Mutating a nanobody against KhpA

The target is the bacterial RNA-binding protein KhpA.

Target sequence: MADQVEDIVSLVESVVVPLIDYPDEFEIVGNETDGTLLVEMRVNPEDAGKVIGRQGRVIKAIRTLARAAASRANMHVEVELLD

Starting nanobody, numbered sequentially along the chain: QVQLQESGGGLVMTGGSLRLSCAVSGRTYNVRSMAWFRQAPGKEREFVSGMVFVLGLTYSADSVKDRFTISRDKTKNTVYLQMNSLKPEDTAVYYCAAARSVLVPGLVNEERYHYWGQGTQVTVSS

The two are predicted to dock like this:
């Protein structure tokens, strides 16, 4: 369980970090409860648009990848960008 | 919650080697960067070596970069500090620290680390 959660958190982090200008202000935390994983991120406000993308296309792609990985582990995942 | 526990400290002769371990437990997936710091009696705590997991990046303070190596065993949730060619000046309490952030070189200070171990004593004798 912890290894699978680690893999999902690392996947999201690996996609986001190359997209942003201020990686030292990037935070990511997971909270797993009963097979549901909530992944919450914070970024510098100037980077928020880069993570969301035009018409939300980037954050939707991130969620799609995270859900595919979580499904393989029989988990439900929600990915949220905070603030 | 994340807990860190150091081990492997002790007494060693000048020129010797020692490997410190930092076992990580709890919500280990929330640890994104780790570092070793040290504090000699009467001195401020100082950075020794750091690691950013997602980048595969390791880096060390200039004073130790030729002698100390930080590494990780992901399967054991453990980070190590290999210390070679030890000098009396390396005598200190060594702390492992962990952060939820990607902490690259140049931005590392102890205030950016969220979790700390209790420390392990390293004593280097002549």
């Amino acid at each position: 369980m912890a290894d699978q959660v680690e893999d999902i958190v690392s996947l999201v982090e690996s996609v986001v970090v190359p997209l942003i200008d201020y990686p030292d202000e990037f935070e990511i935390v997971g909270n797993e409860t009963d097979g549901t994983l909530l992944v919450e991120m914070r970024v510098n406000p100037e980077d928020a648009g880069k993570v969301i993308g035009r018409q939300g296309r980037v954050i939707k792609a991130i969620r799609t990848l995270a859900r595919a990985a979580a499904s393989r582990a029989n988990m439900h995942v929600e990915v949220e960008l905070l603030d | 919650q994340v807990q860190l526990q150091e081990s492997g400290g002790g007494l060693v002769m000048t020129g010797g080697s020692l490997r410190l371990s930092c076992a990580v437990s709890g919500r280990t997936y929330n640890v994104r960067s780790m570092a070793w710091f040290r504090q000699a009696p009467g001195k401020e705590r100082e950075f020794v070596s750091g690691m950013v997991f997602v980048l595969g990046l390791t880096y060390s303070a200039d004073s130790v970069k030729d002698r100390f190596t930080i590494s990780r065993d992901k399967t054991k949730n453990t980070v190590y500090l290999q210390m070679n060619s030890l000098k009396p000046e390396d005598t200190a309490v060594y702390y492992c620290a962990a952060a939820r952030s990607v902490l690259v070189p140049g931005l590392v200070n102890e205030e950016r680390y969220h979790y700390w171990g209790q420390g392990t004593q390293v004593t280097v004798s002549s």

Every structure and outcome here is a computed prediction, and none was measured in a laboratory.

What does V54I/R100S do? The nanobody's Val54, in CDR2, rests against target Glu13 and Ser14, and its Arg100, in CDR3, against target Val29.

Result: Predicted binding is weaker, so the starting design remains the parent sequence. The mutant cannot be placed reliably, leaving the cause open.

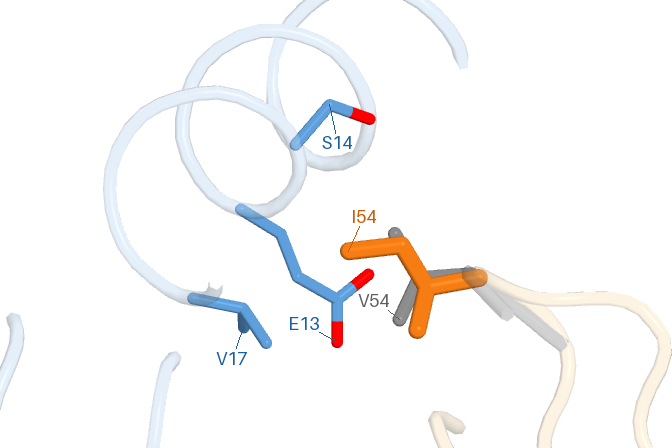
V54I overlaid on the parent pose near target Glu13, Ser14 and Val17, with the old side chain gray, the new orange and target residues blue. Dashes in these pictures mark polar contacts in a single prediction; a bond that most other predictions lack is treated as absent in the text.

What if the pair is Y29W/R100S? Alongside the same Arg100 change, this enlarges Tyr29 in CDR1, which touches target Val5, Glu6 and Gly30.

Result: The mutant ranks worse, with no dependable pose to explain why.

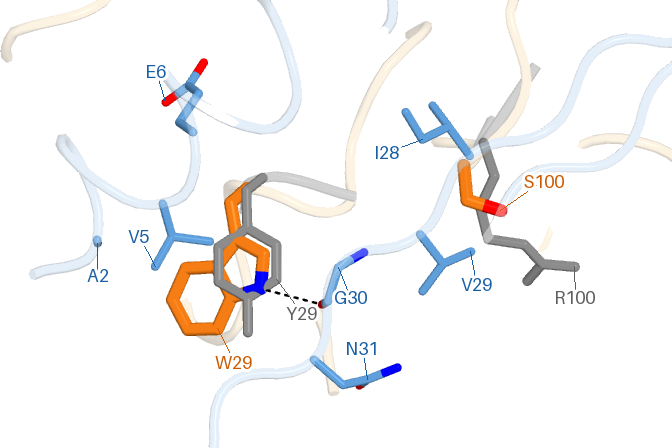
Y29W/R100S with target Val5, Glu6, Val29 and Gly30.

How does Y29W/V54I fare? It adds bulk where Tyr29 meets target Val5, Glu6 and Gly30, and where Val54 meets target Glu13 and Ser14.

Result: It comes out behind in the prediction. Its contacts are uncertain, and neither mutation can be singled out.

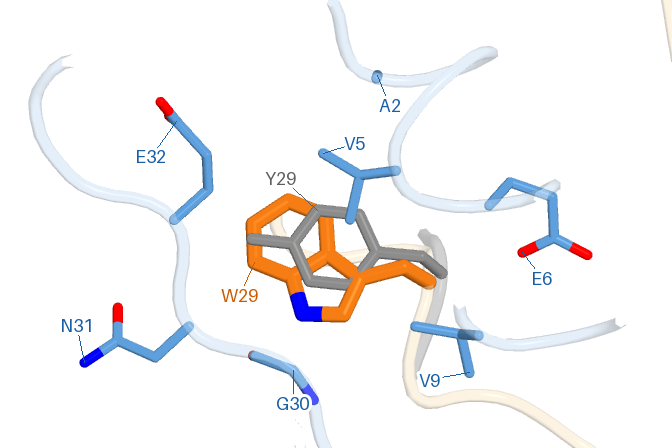
Y29W overlaid on the parent pose near target Val5, Glu6 and Gly30.

What about Y29L/L55F? Tyr29 gives up the ring lying against target Val5, Glu6 and Gly30, while Leu55 in CDR2, which grazes target Val17, becomes aromatic.

Result: The pair is expected to hurt. Where the new side chains settle is unclear.

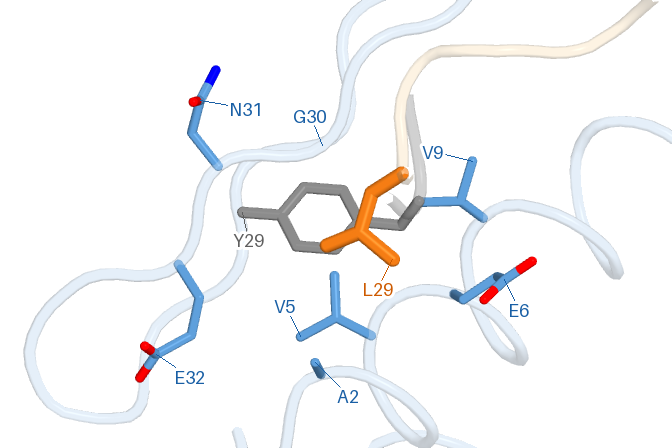
Y29L beside target Val5, Glu6 and Gly30.

Does Y29M/R100K change things? Flexible methionine replaces Tyr29 beside target Val5, Glu6 and Gly30, and lysine keeps the charge of Arg100 beside target Val29.

Result: Predicted binding is weaker, and no trustworthy pose offers a reason.

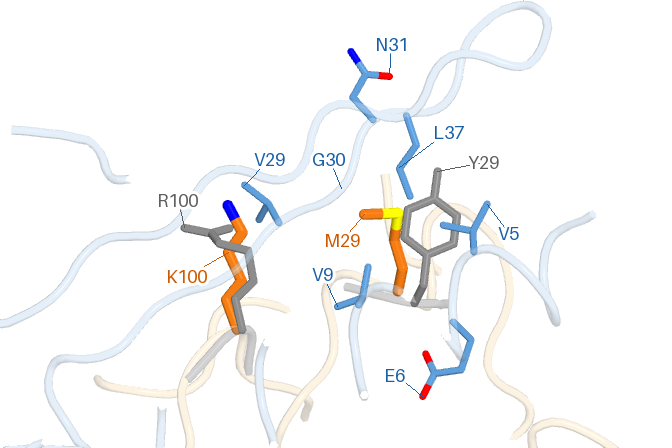
Y29M/R100K overlaid on the parent pose near target Val5, Glu6 and Val29.

What follows from R27D/R32Q in CDR1? Arg27 hydrogen-bonds to target Asn31. Arg32 forms salt bridges with target Glu6 and Glu13, hydrogen-bonds to Ser10 and touches Ile28.

Result: The mutant ranks worse. Its placement is uncertain, but trading positive charges for neutral and negative ones probably suits this acidic surface poorly.

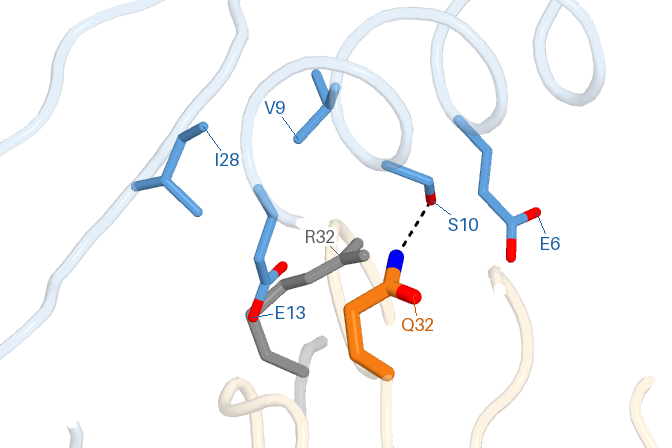
R32Q among target Glu6, Ser10, Glu13 and Ile28.

What does P105D/E110P do in CDR3? Neither Pro105 nor Glu110 touches the target consistently.

Result: Predicted binding is much stronger, and this becomes the parent sequence. The backbone of Asp105 hydrogen-bonds to target Asp24 despite their like charges, while Pro110 makes no lasting contact. Nanobody Val104 gains a backbone bond to target Asp24, Arg100 now meets target Glu27, and Val102 meets target Phe26, though Leu107 leaves target Asp24. Proline restricts backbone shape and lacks an amide hydrogen, so removing one and adding another may let the loop settle differently. Neither mutation can be credited alone.

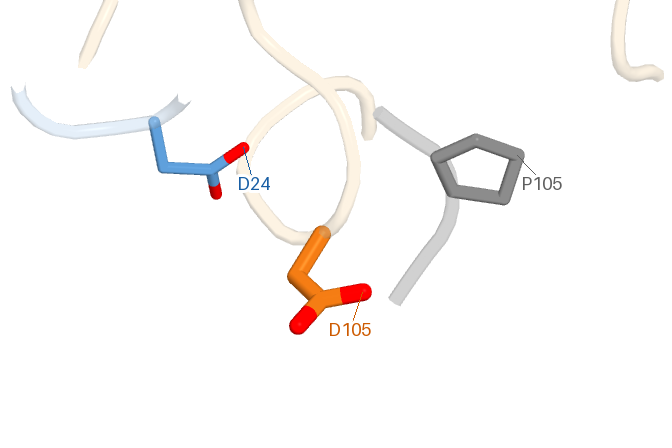
P105D beside target Asp24, with the old nanobody overlaid on the new pose.

How does Y29W/R100S fare on this parent sequence? Tyr29 touches target Val5, Glu6 and Gly30. Arg100 lies against target Glu27 and Val29, forms a salt bridge with Glu27 and pairs backbones with Ile28.

Result: The mutant comes out far ahead in the prediction and becomes the parent sequence. Trp29 keeps the old contacts, adds target Ala2 and Val9, and hydrogen-bonds to the Gly30 backbone. Ser100 loses the salt bridge and target Val29 but keeps the rest. The larger ring plausibly covers more nonpolar surface, though its share is not isolated. Since this pair ranked worse earlier, its benefit appears to depend on the altered CDR3.

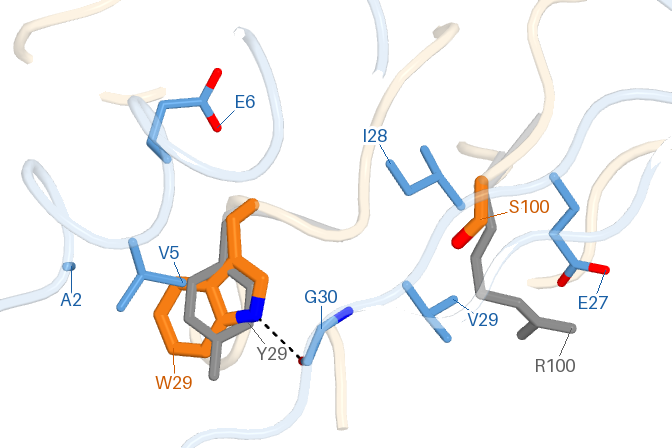
Y29W/R100S with target Ala2, Val5, Glu6, Glu27, Ile28 and Gly30.

What happens with S100G/S101E? Ser100 touches target Glu27 and pairs backbones with Ile28, while Ser101 only brushes target Asp24, Phe26 and Glu27.

Result: It ranks far worse and has no reliable pose. Glycine may loosen the loop, and glutamate may be repelled by the nearby target acids.

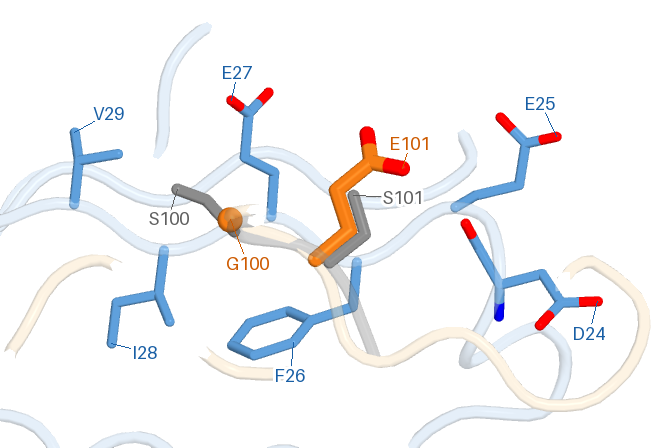
S100G/S101E overlaid on the parent pose along target Asp24 to Val29.

And V102W/D105K? Val102 sits among target Glu13, Pro23 and Phe26, pairing backbones with Asp24 and Phe26. The backbone of Asp105 bonds to target Asp24.

Result: The pair is predicted to weaken binding greatly, and its contacts are unresolved. Lysine should suit an acidic neighbor, so crowding by tryptophan is one plausible cause.

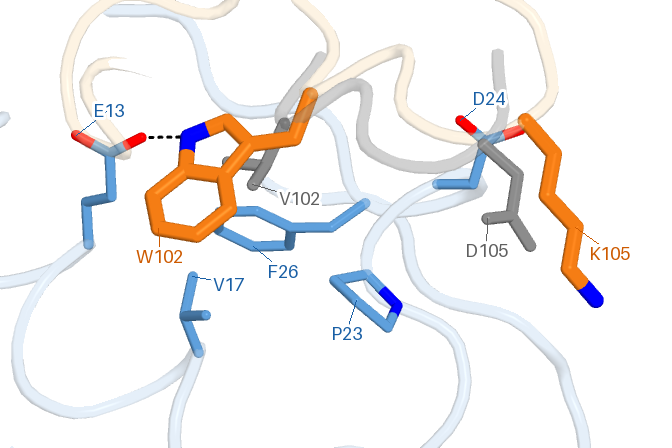
V102W/D105K near target Glu13, Pro23, Asp24 and Phe26.

What is the effect of N30D/L55F? Asn30 in CDR1 touches target Val29 and hydrogen-bonds to the Gly30 backbone, while Leu55 grazes target Val17.

Result: Predicted binding is much weaker. No clear pose emerges, but aspartate lacks asparagine's hydrogen-bond donor and brings negative charge, either of which could matter.

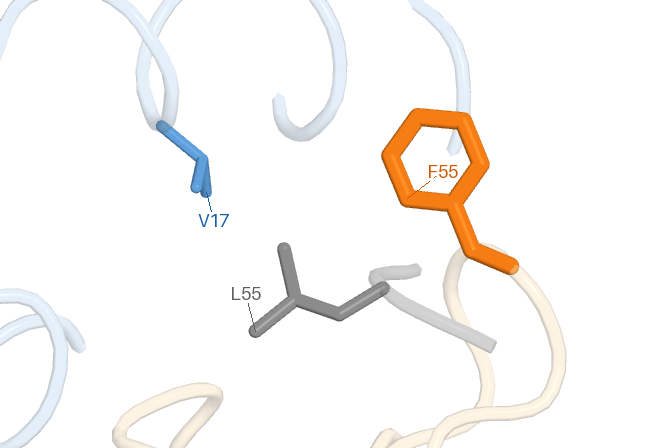
L55F overlaid on the parent pose beside target Val17.

How does R32L/L103P compare? Arg32 bridges target Glu6 and Glu13 and contacts Ser10 and Ile28, while Leu103 in CDR3 scarcely reaches target Asp24.

Result: It falls far behind in the prediction, without a settled pose. Leucine cannot form salt bridges, and proline may distort the neighboring backbone pairing.

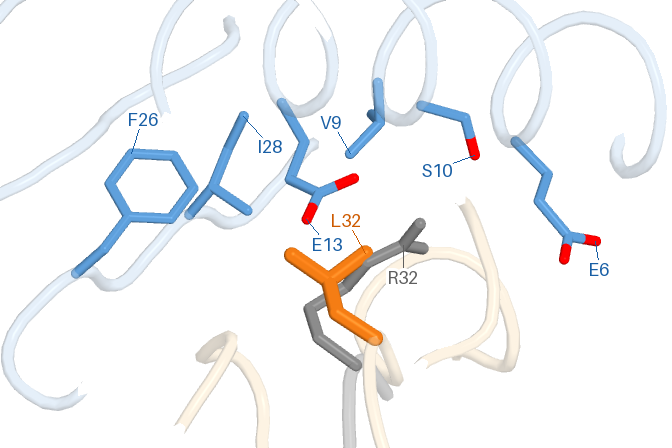
R32L among target Glu6, Ser10, Glu13 and Ile28.

What does D105Q/G106H do? Asp105 and Gly106 in CDR3 both hydrogen-bond to target Asp24 through their backbones.

Result: The mutant ranks far worse. Both bonds disappear: Gln105 now skims target Val5 and Gly30 to Glu32, and His106 skims target Glu6. Framework Lys74 also loses its contact with that glutamate. Such different partners suggest that the nanobody has shifted.

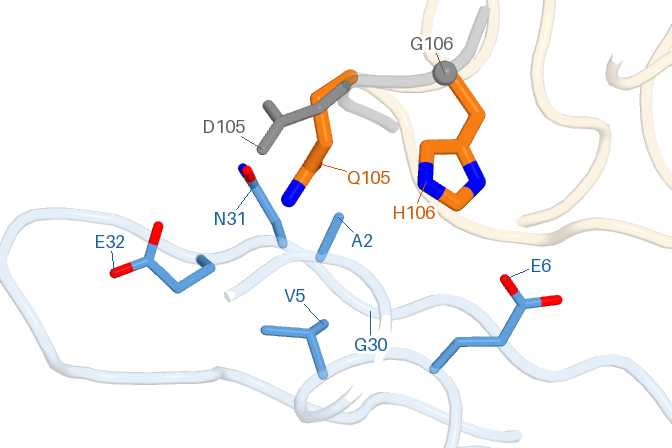
D105Q/G106H near target Val5, Glu6 and Asn31, with the old nanobody overlaid on the new pose.

What about D105E/R112K? Both keep their charge in CDR3, where the Asp105 backbone bonds to target Asp24 and Arg112 bonds to that residue's backbone.

Result: Predicted binding is about the same, and the parent sequence stays. Glu105 keeps the backbone bond and the nearby like charge. Lys112 makes no consistent contact, suggesting that the Arg112 bond is dispensable.

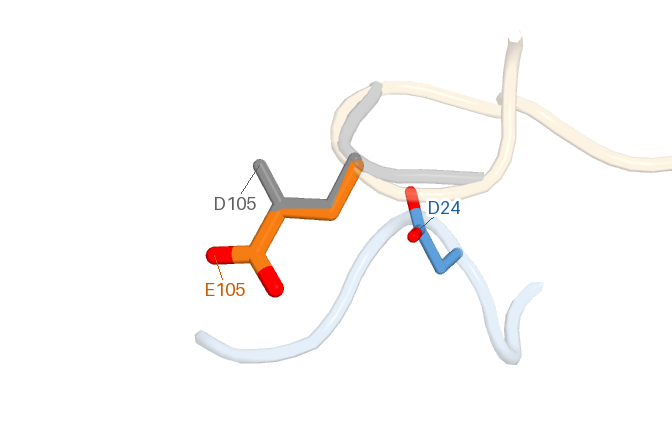
D105E beside target Asp24.

Where does R27L/R32K land? Arg27 hydrogen-bonds to target Asn31, and Arg32 engages target Glu6, Ser10, Glu13 and Ile28.

Result: It is expected to hurt considerably, and its placement is uncertain. Leucine has no side-chain hydrogen bond to offer, and lysine may not span the partners that arginine's broad tip reaches.

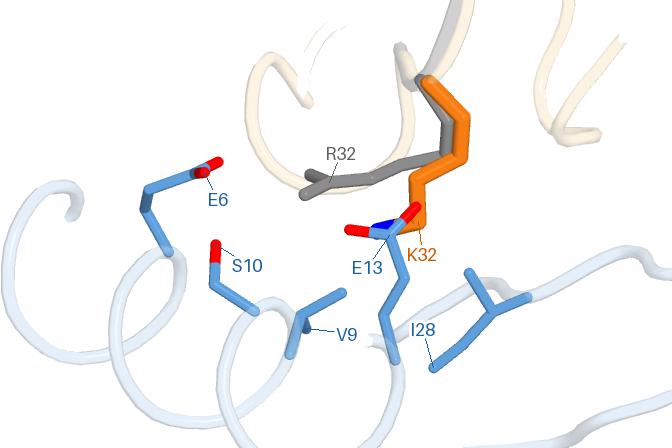
R32K overlaid on the parent pose near target Glu6, Ser10 and Glu13.

What comes of V102Q/V104H? Both CDR3 valines touch target Pro23 and bond to Asp24 through their backbones, and Val102 also meets target Glu13 and Phe26.

Result: Predicted binding is far weaker, with no dependable pose. Larger, more polar side chains may fit this small nonpolar patch poorly.

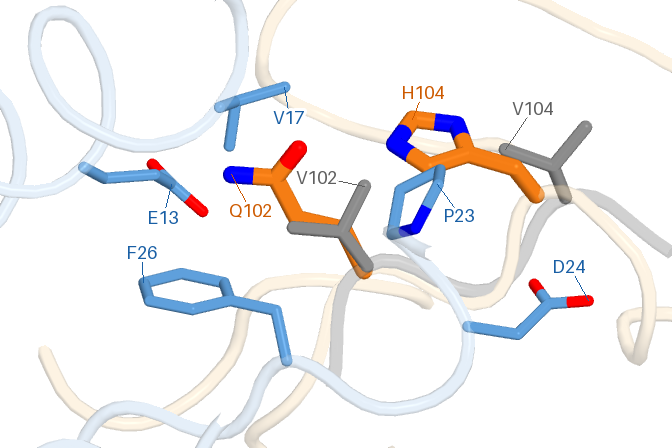
V102Q/V104H overlaid on the parent pose near target Pro23, Asp24 and Phe26.

How does T28R/V104Y fare? Thr28 in CDR1 grazes target Glu6, while Val104 touches target Pro23 and bonds to Asp24.

Result: It ranks far worse. Yet Arg28 forms salt bridges with target Asp3 and Glu6, and Tyr104 keeps the old contacts. Nanobody Arg32, Arg72 and Ser100 even gain interactions with target Glu13, Glu6 and Glu27, respectively. The contacts do not explain this outcome.

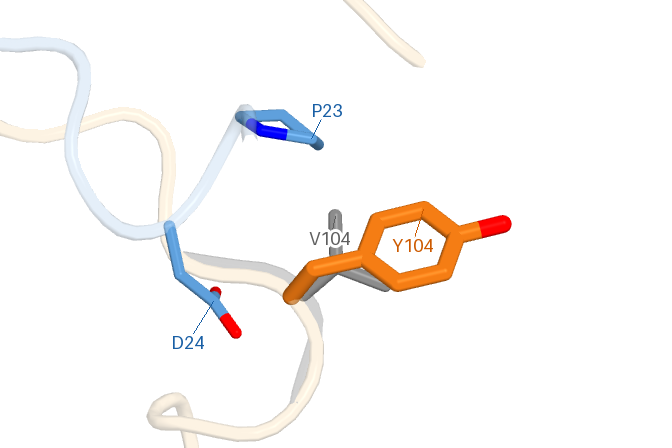
V104Y beside target Pro23 and Asp24.

What happens with N30W/G106N? Asn30 touches target Val29 and bonds to the Gly30 backbone, while Gly106 bonds to target Asp24.

Result: The pair is predicted to weaken binding sharply. The mutant cannot be placed reliably, but tryptophan may be too bulky, or the loop may need glycine's flexibility.

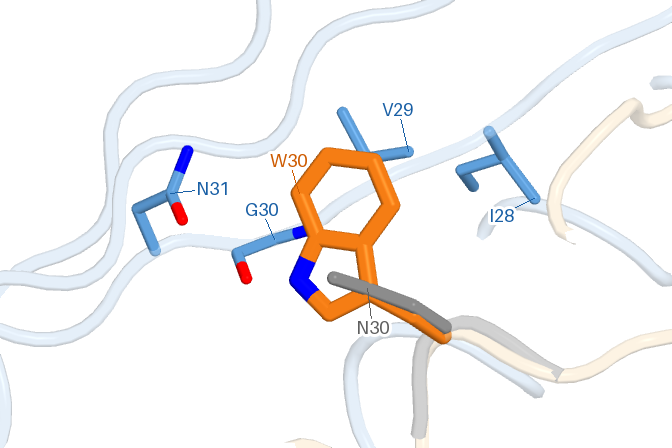
N30W overlaid on the parent pose near target Val29 and Gly30.

What does N30H/R112K do? Asn30 contacts target Val29 and Gly30, and Arg112 bonds to the backbone of target Asp24.

Result: It comes out behind in the prediction. His30 keeps asparagine's contacts and also rests against target Gly30, while Lys112 loses its hold. Because R112K was tolerated alongside D105E, histidine is the likelier cause, though its contacts do not show why.

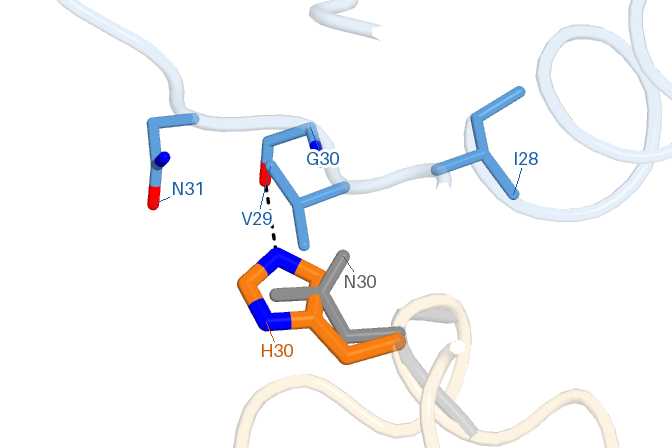
N30H beside target Val29 and Gly30.

The best design overall carries Y29W/R100S/P105D/E110P, ranks far better than the start and has a confidently predicted interface.

Final sequence: QVQLQESGGGLVMTGGSLRLSCAVSGRTWNVRSMAWFRQAPGKEREFVSGMVFVLGLTYSADSVKDRFTISRDKTKNTVYLQMNSLKPEDTAVYYCAAASSVLVDGLVNPERYHYWGQGTQVTVSS

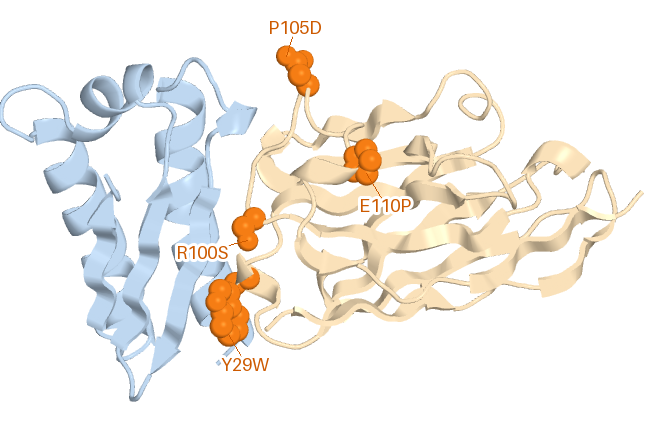
The final complex, with KhpA pale blue, the nanobody pale orange and the mutated side chains as orange spheres.

The predictions favor a CDR3 whose backbone follows KhpA from Asp24 to Ile28. In the nanobody, Ser100 and Val102 pair with the target backbone, and positions 104 to 106 bond to target Asp24. The favored loop has compact valines at 102 and 104, aspartate or glutamate at 105, glycine at 106 and proline at 110. With that loop in place, they favor a CDR1 with a large aromatic at 29 against target Val5 and Val9, asparagine at 30 by the target strand, and arginine at 32 between target Glu6 and Glu13.

They disfavor mutants that replace nanobody Arg27 or Arg32, put acids at 30 or 101, or enlarge 30, 102, 104 or 106. Because the mutations came in pairs, each of these single-position preferences remains an inference.